Designing a minibinder against a TetR family transcriptional regulator

Target sequence: MSRETLLADAVEHFARHGIGDASLRSIATAIGTSHRMLIYHFGSRDGLLAEVVRTVEQQQRDLLAQLDAEDLSVEQQAEQFWRRVTEASLVYGPLFFELSAHAMQGLPHTEALKADLITVWLPPLTDLCVKAGVPPDQAPAYARLGLAAARGLLFDLLLTDDRPAVDEASALLNRLFTLPSPS

Starting binder: GISFLEIMFYFQQAMQIKAAMDDGDDDDPEEVEKQRRVLLRIIEHKLENGDLTEVQRRMLEYLADVLRS

Folding the sequences together gives this model.
């Protein structure tokens, strides 16, 4: 079984069941392989989990390439992209937040993820805010708030499954974020 | 129209695609170009046919410029 197939199987398994404190042996059983095979390809539990982190970080770009291969109008591409991204966020969101919690705890498989969760996004998001009309001295705070709100609404949806309430909050966020109009 | 959450997803994808174009050693250039092309087309469609506030329009224009550069 290829390394890529084992990794995909592990990501799918963790998306459904979480990582928790599962041993490498129990993971191997769950995905239909051996402990020896996981050691051969990934070296250790931490090695496997680090690759899971990388896969989660890069997953959404693959959706765009898949849409290019399909015979869709641009309107259909936009509709399908948003639907598939939303669905993927519900499927993989719990794993994303579990890995985020591991990063907060400083666990070794998430060492690189800590910067990739927040800090890498703030400069370009600040630039986006300035372009949108936010005064430059306030733009870093708007960027941080926007990122936190997007993440928090996903967190809320995953815990409550209350889509109408989350949609209402999202609509309010739209108005608050766009209220400062450039002259 | 378009929601703030949808713009945030476009933003994250645009930045990741731009990074892969500029310094993506592990990325397949053909796949990155497909990703760029599709996302840019979607954003341009929203700019032409979307019911956008001025702020939303400026945000999408910025993202389109990133993808064109």
């Amino acid at each position: 079984m290829s390394r890529e197939t084992l990794l995909a199987d592990a990501v799918e398994h963790f998306a459904r069941h979480g990582i928790g404190d599962a041993s490498l042996r129990s993971i191997a059983t769950a995905i239909g392989t051996s402990h020896r095979m996981l050691i051969y390809h990934f070296g250790s539990r931490d090695g496997l989990l680090a690759e899971v982190v990388r896969t989660v970080e890069q997953q959404q770009r693959d959706l765009l390439a898949q849409l290019d291969a399909e015979d869709l109008s641009v309107e259909q591409q936009a509709e399908q992209f948003w639907r598939r991204v939303t669905e993927a966020s519900l499927v993989y969101g719990p794993l994303f937040f579990e890995l985020s919690a591991h990063a907060m705890q400083g666990l070794p498989h998430t060492e690189a993820l800590k910067a990739d969760l927040i800090t890498v996004w703030l400069p370009p998001l600040t630039d986006l805010c300035v372009k949108a009309g936010v005064p430059p001295d306030q733009a870093p705070a708007y960027a941080r708030l926007g990122l936190a709100a997007a993440r928090g609404l996903l967190f809320d949806l995953l815990l409550t499954d209350d889509r109408p309430a989350v949609d209402e909050a999202s609509a309010l966020l739209n108005r608050l974020f766009t209220l400062p109009s450039p002259s | 129209g378009i929601s703030f959450l949808e713009i945030m997803f476009y933003f994250q994808q645009a930045m990741q695609i731009k990074a892969a174009m500029d310094d993506g050693d592990d990325d397949d250039p053909e796949e990155v170009e497909k990703q760029r092309r599709v996302l840019l087309r979607i954003i341009e469609h929203k700019l032409e046919n979307g019911d956008l506030t001025e702020v939303q329009r400026r945000m999408l224009e910025y993202l389109a410029d990133v993808l064109r550069s």

All structures and binding effects here are computed, and it would take experiments to confirm them.

1. The first mutant combines Q12M in binder helix 1 with H45Y in helix 2. Predicted affinity rises, and the mutant becomes the current lead. Methionine keeps glutamine's contact with target W121, offering the ring a greasier partner. Tyrosine lies against target V74 and E75, as histidine did, and also reaches A78. Better nonpolar contact may explain the gain, but either mutation could be responsible.

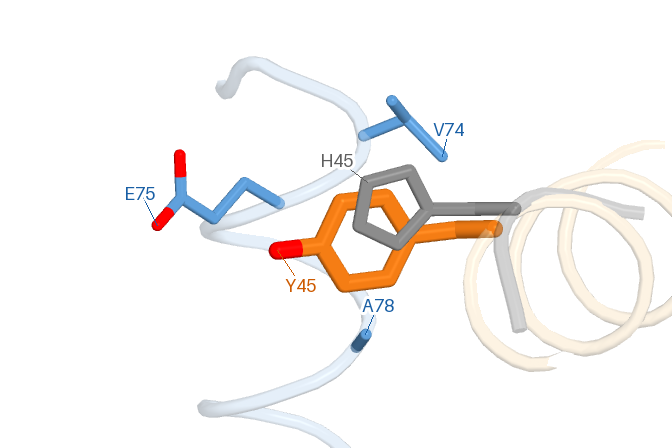
H45Y beside target V74, E75 and A78, with the old side chain in gray, the new one in orange and target residues in blue. Throughout, dashed lines are the polar contacts of just the one model drawn; a bond that most other predictions lack is treated as absent in the text.

2. Y45F in helix 2 comes with L63F in helix 3, and predicted affinity falls. F45 retains tyrosine's contacts with target V74, E75 and A78, and F63 meets target L128 as leucine did. Nearby, binder V55 and M59 lose touch with target F177. The bulkier residue at 63 may be displacing helix 3, though the lost hydroxyl at 45 could also matter. Both mutations are dropped.

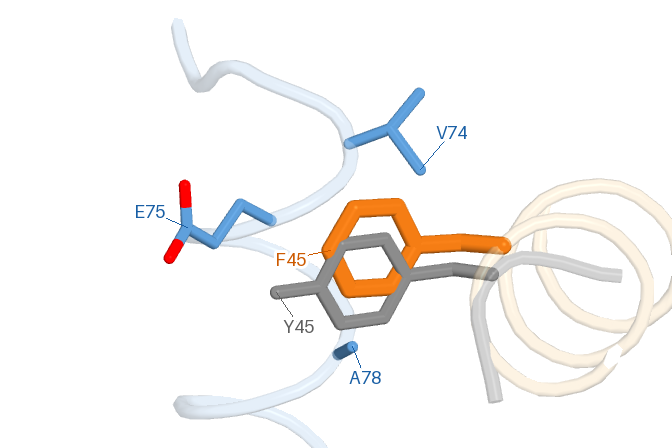
Y45F with target V74, E75 and A78.

3. L63T, alone in helix 3, raises predicted affinity and joins the lead. Leucine rested against target L128, whereas the smaller, more polar threonine only grazes it. Helix 1 trades some contacts for others, with binder L5 now reaching target L173 and binder F9 reaching target F81. Less bulk at 63 may let the binder settle better, although the local contacts do not explain the gain.

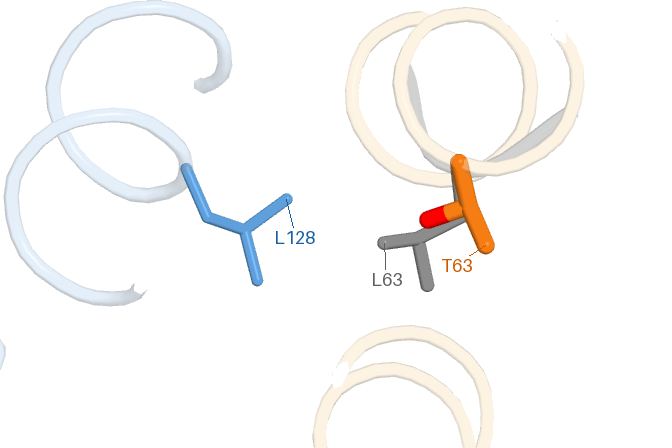
L63T near target L128.

4. With E6P in helix 1 and I42K in helix 2, predicted affinity falls sharply, so the lead stays as it is. Isoleucine sat against target Q77, A78 and F81, but lysine leaves this largely nonpolar patch for target D68. Position 6 switches from target W82 to F81, and the whole binder shifts. Proline tends to disrupt helices and a charge suits a greasy patch poorly, so both mutations are plausible causes.

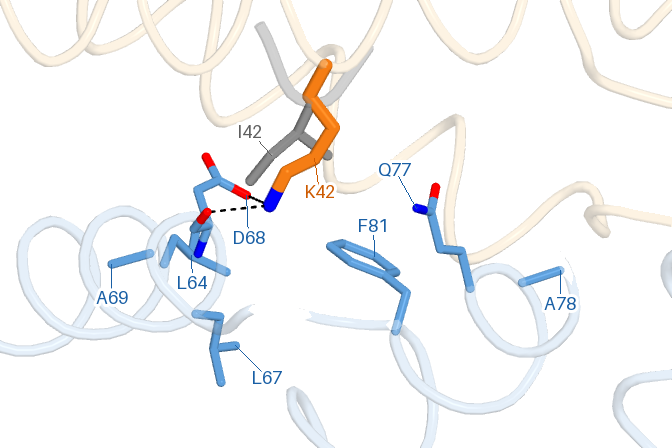
I42K among target residues including D68, Q77, A78 and F81.

5. K34Q and Y45E, both in helix 2, leave predicted affinity about the same and are not kept. Glutamine preserves lysine's contacts with target A65 and D68 and adds a hydrogen bond to D68. Glutamate covers the same target residues as tyrosine while putting a negative charge near target E75. The effects might cancel, or both positions may simply be tolerant.

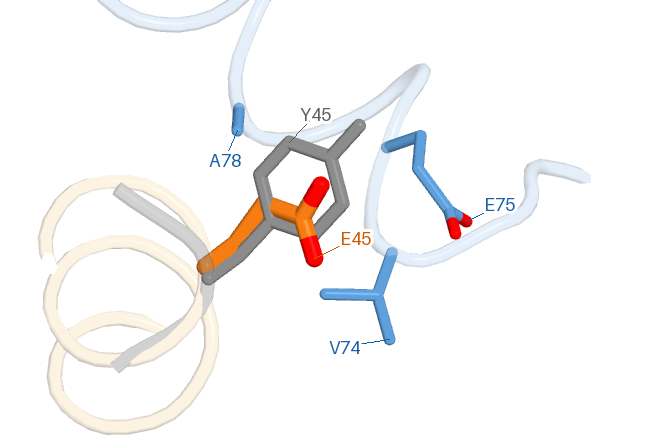
Y45E next to target V74, E75 and A78.

6. The next mutant carries F4S and Q16N in helix 1. Predicted affinity hardly moves, and the lead is unchanged. Serine gives up phenylalanine's packing against target L173, N174 and F177, but keeps the backbone hydrogen bond to N174 and adds another through its side chain. That polar contact may offset the missing ring. Asparagine, like glutamine, touches target W121.

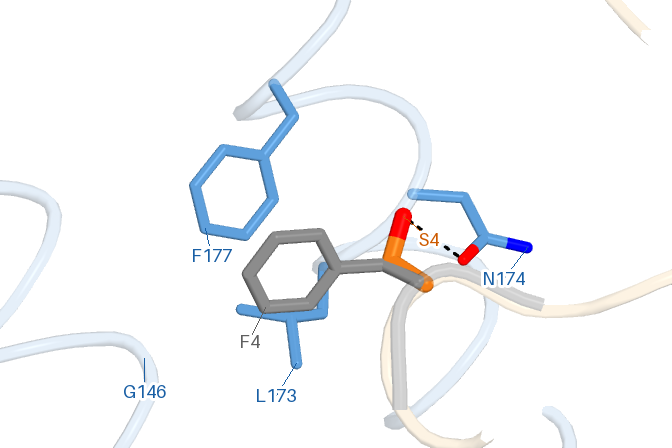
F4S with target G146, L173, N174 and F177.

7. Pairing F9I in helix 1 with Y62K in helix 3 lowers predicted affinity, and neither is retained. The F9 ring spanned target Q60, F81, W82 and V85, of which isoleucine reaches only W82. Lysine at 62 keeps target L128 and K131 but loses D127. The emptier aromatic patch around position 9 is a likely cost, though the two ring losses cannot be separated.

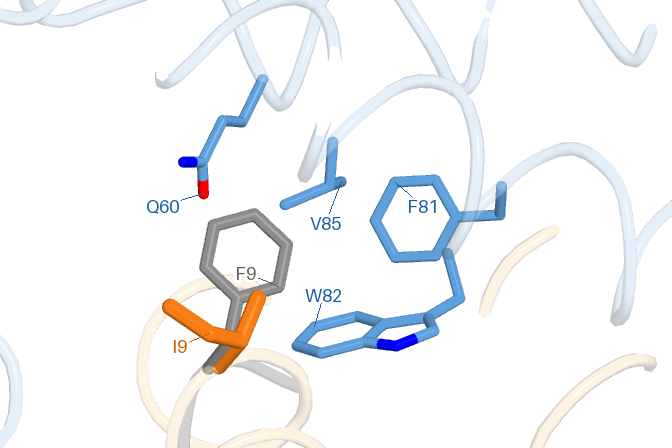
F9I facing target Q60, F81, W82 and V85.

8. Q16A in helix 1 and V32A in helix 2 make no real difference to predicted affinity and are left out. Glutamine lay against target W121, while alanine just brushes W121 and R61. Valine had only a glancing contact with target R61, which disappears. Both side chains appear to contribute little.

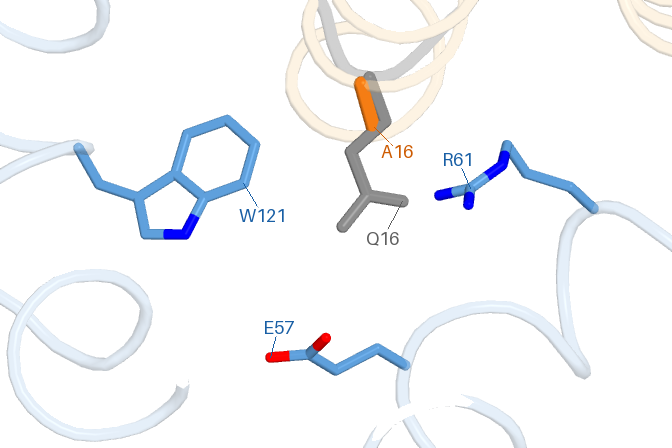
Q16A near target E57, R61 and W121.

9. Helix 2 takes K34R and R41H, and predicted affinity holds steady, so neither carries forward. Arginine at 34 forms a salt bridge with target D68 but loses lysine's contact with target A65. Histidine at 41 meets target V74 as arginine did. The new charge pair brings no net benefit, perhaps because water competes for it.

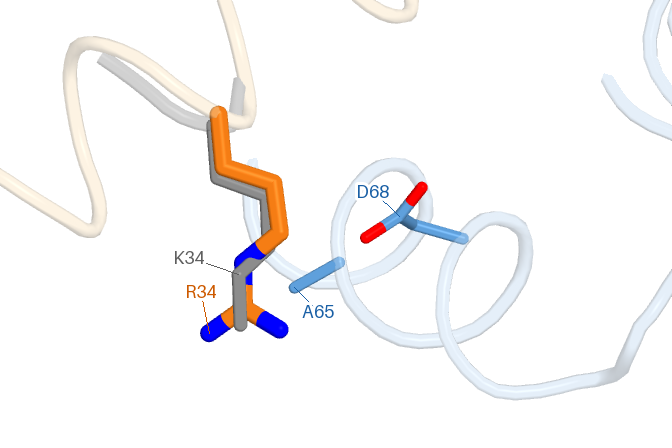
K34R beside target A65 and D68.

10. M21A, in helix 1, leaves predicted affinity essentially unchanged. Neither methionine nor alanine makes a lasting contact with the target, so trimming this side chain seems to cost nothing at the interface. The lead keeps M21.

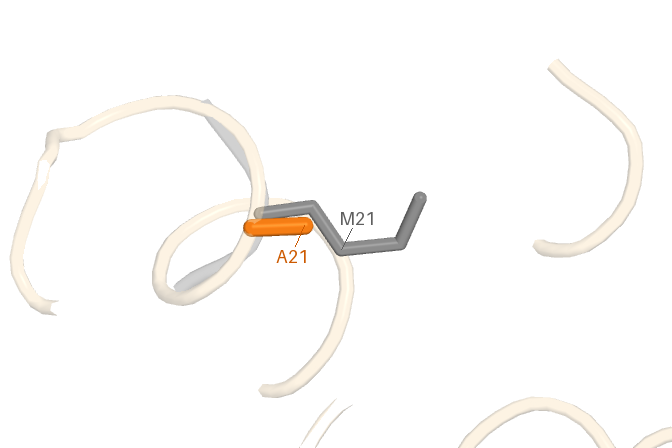
M21A, with no target residue close enough to be drawn.

11. F11M in helix 1 arrives with R58L in helix 3. Predicted affinity drops steeply, and both are discarded. Phenylalanine covered target P124, L125 and L128, and the slimmer methionine misses L125. Arginine lay along target K131 and hydrogen-bonded to the backbone of K131 and A132. Leucine cannot make those bonds and scarcely reaches K131. Binder M15 also loses target W121. Either mutation could account for the fall, since both loosen the fit along the same target helix.

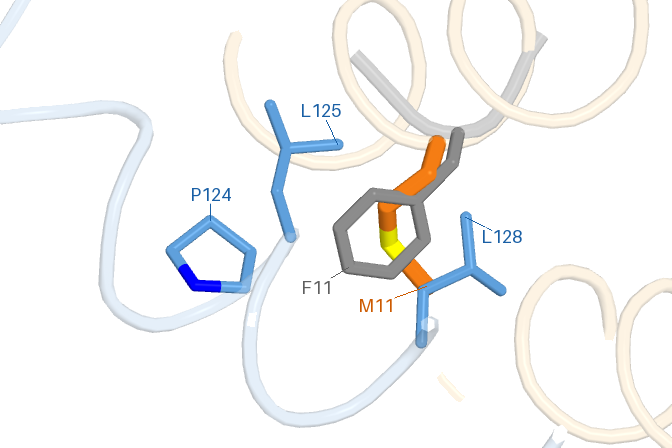
F11M against target P124, L125 and L128.

12. Shortening a helix 1 side chain with I17V has little effect on predicted affinity. Valine rests against target R61 just as isoleucine did, suggesting that the extra carbon is dispensable. I17 stays in the lead.

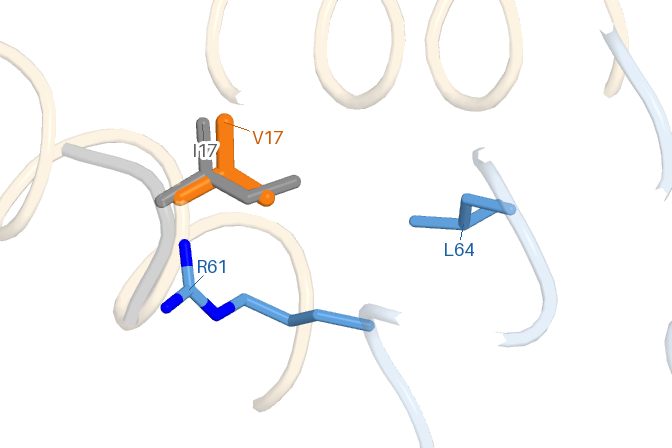
I17V with target R61 and L64.

13. K34R returns alongside its helix 2 neighbor Q35E. Predicted affinity stays level, and the mutant is set aside. R34 again gives up target A65 and pairs with target D68. Glutamate turns glutamine's hydrogen bond with target R61 into a salt bridge while still touching R61 and L64. The charges are complementary, but the cost of stripping water from them may cancel the attraction.

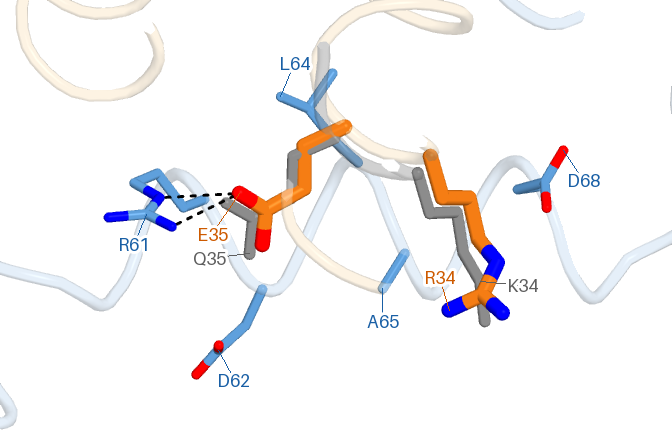
Q35E and K34R opposite target R61, D62, L64, A65 and D68.

14. With L5F in helix 1 and R41N in helix 2, predicted affinity is much as before, and the lead stands. Leucine touched target A150 and L173, and phenylalanine adds A149, L153 and S170. However, binder F4 loses target L173, so the larger ring may partly be taking its neighbor's place. Asparagine maintains arginine's contact with target V74.

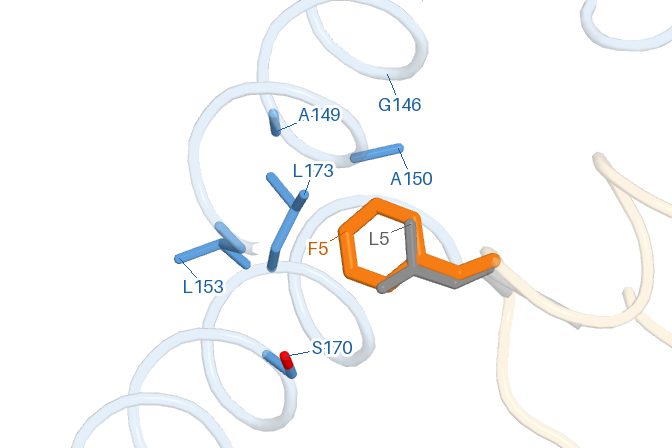
L5F among target G146, A149, A150, L153, S170 and L173.

15. E31P in helix 2 produces no clear change in predicted affinity and is not adopted. Glutamate only skimmed target A65, and proline has no stable target contact. The salt bridge from binder loop residue D27 to target R61 also disappears, at no apparent cost. Proline is probably tolerated because it sits near the start of the helix, where its missing backbone NH matters less.

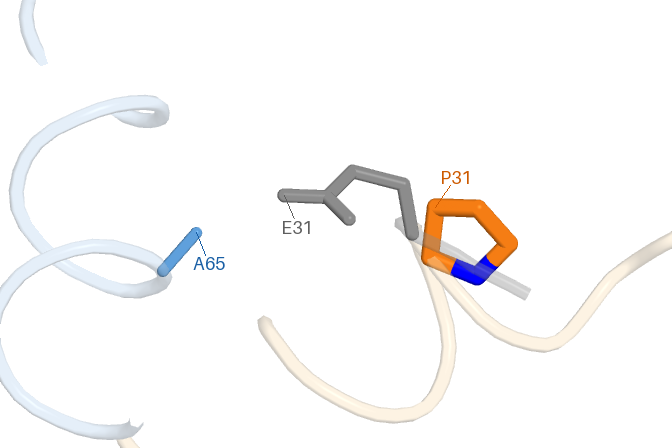
E31P near target A65.

16. Q13M in helix 1 is paired with V55A in helix 3. Predicted affinity rises, making this mutant the current lead. Glutamine made only faint contact with target Q60 and R61, whereas methionine packs against both and extends to L64 and F81. Alanine keeps valine's contact with target A132. Filling the space around 13 with a flexible nonpolar chain is the likelier explanation, although V55A may contribute. Binder R58 loses its hydrogen bonds to the target backbone, so these seem dispensable.

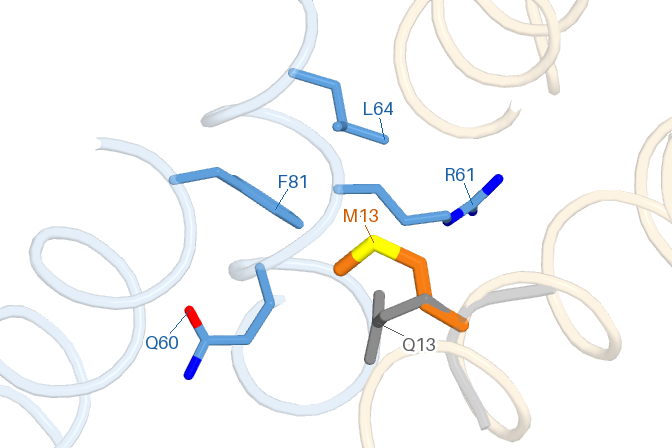
Q13M with target Q60, R61, L64 and F81.

17. After Y45T in helix 2, predicted affinity is about the same, and the lead keeps its tyrosine. Threonine loses target V74 but holds E75 and A78, while binder K46 gains packing against A78 and a hydrogen bond to its backbone. With glutamate also tolerated earlier, position 45 does not appear to need a ring.

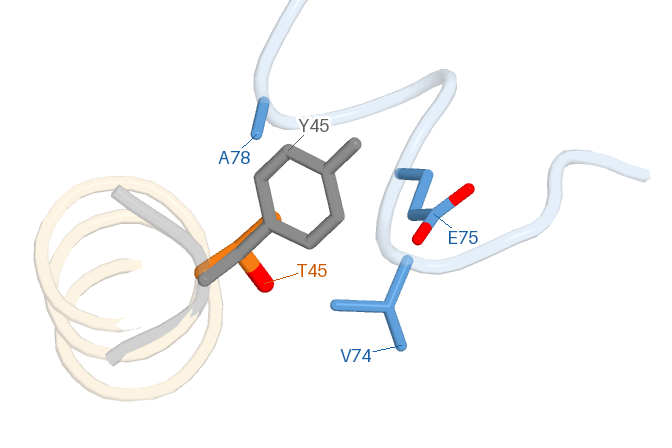
Y45T beside target V74, E75 and A78.

18. Q16E in helix 1 and K34E in helix 2 leave predicted affinity near that of the current lead, and neither is kept. E16 touches target W121 as glutamine did. E34 retains lysine's contacts with target A65 and D68, despite now sharing D68's negative charge. Together with the glutamine and arginine mutants, this suggests that charge at 34 matters little.

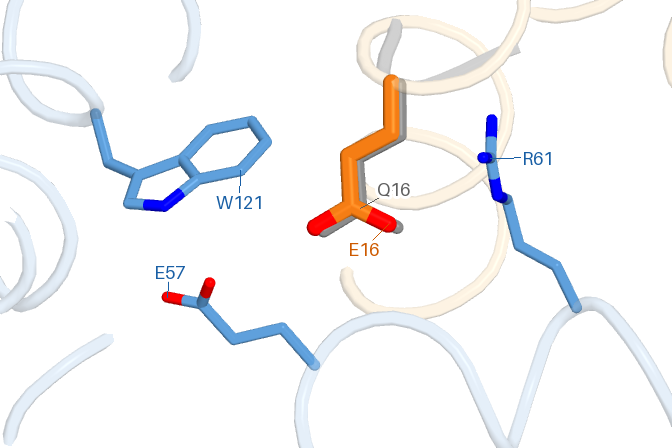
Q16E near target E57, R61 and W121.

The best design is mutant 16, which carries Q12M, Q13M, H45Y, V55A and L63T. Its predicted affinity is far above that of the starting binder, and its interface is modelled with confidence.

Final binder: GISFLEIMFYFMMAMQIKAAMDDGDDDDPEEVEKQRRVLLRIIEYKLENGDLTEAQRRMLEYTADVLRS

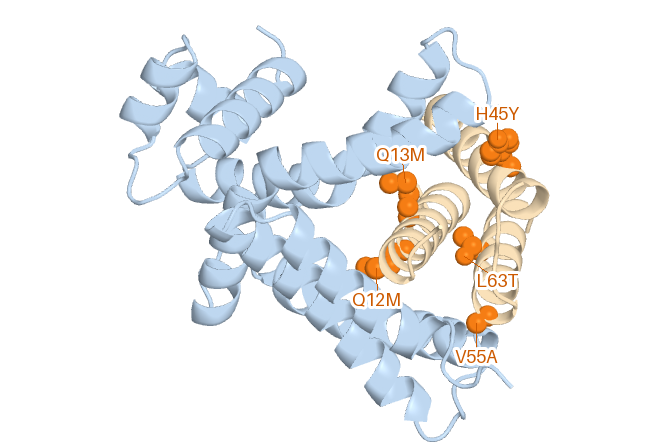
The final complex, with the target in pale blue, the binder in pale orange and the side chains that differ from the start as orange spheres.

For this target, the predictions favor a well-fitted nonpolar face centered on binder helix 1. That means an aromatic ring at 9 against target F81, W82 and V85, and another at 11 against target P124, L125 and L128. Flexible nonpolar chains suit position 12, beside target W121, L125 and L147, and position 13, beside target Q60, R61, L64 and F81. Helix 2 contributes a hydrophobic I42 against target A78 and F81, and helix 3 brings R58 and Y62 alongside target K131. These preferences come from paired mutations, so the individual contributions remain uncertain. The one isolated gain favors a small threonine over leucine at 63.

Binder positions 4, 16, 17, 21, 31, 32, 34, 41 and 45 tolerate the replacements tried, and added salt bridges to target R61 and D68 bring no predicted gain. The changes to avoid are those in the mutants predicted to bind more weakly: proline at 6 with lysine at 42, loss of the rings at 9 and 62, loss of F11 together with R58, and phenylalanine at 63 paired with Y45F.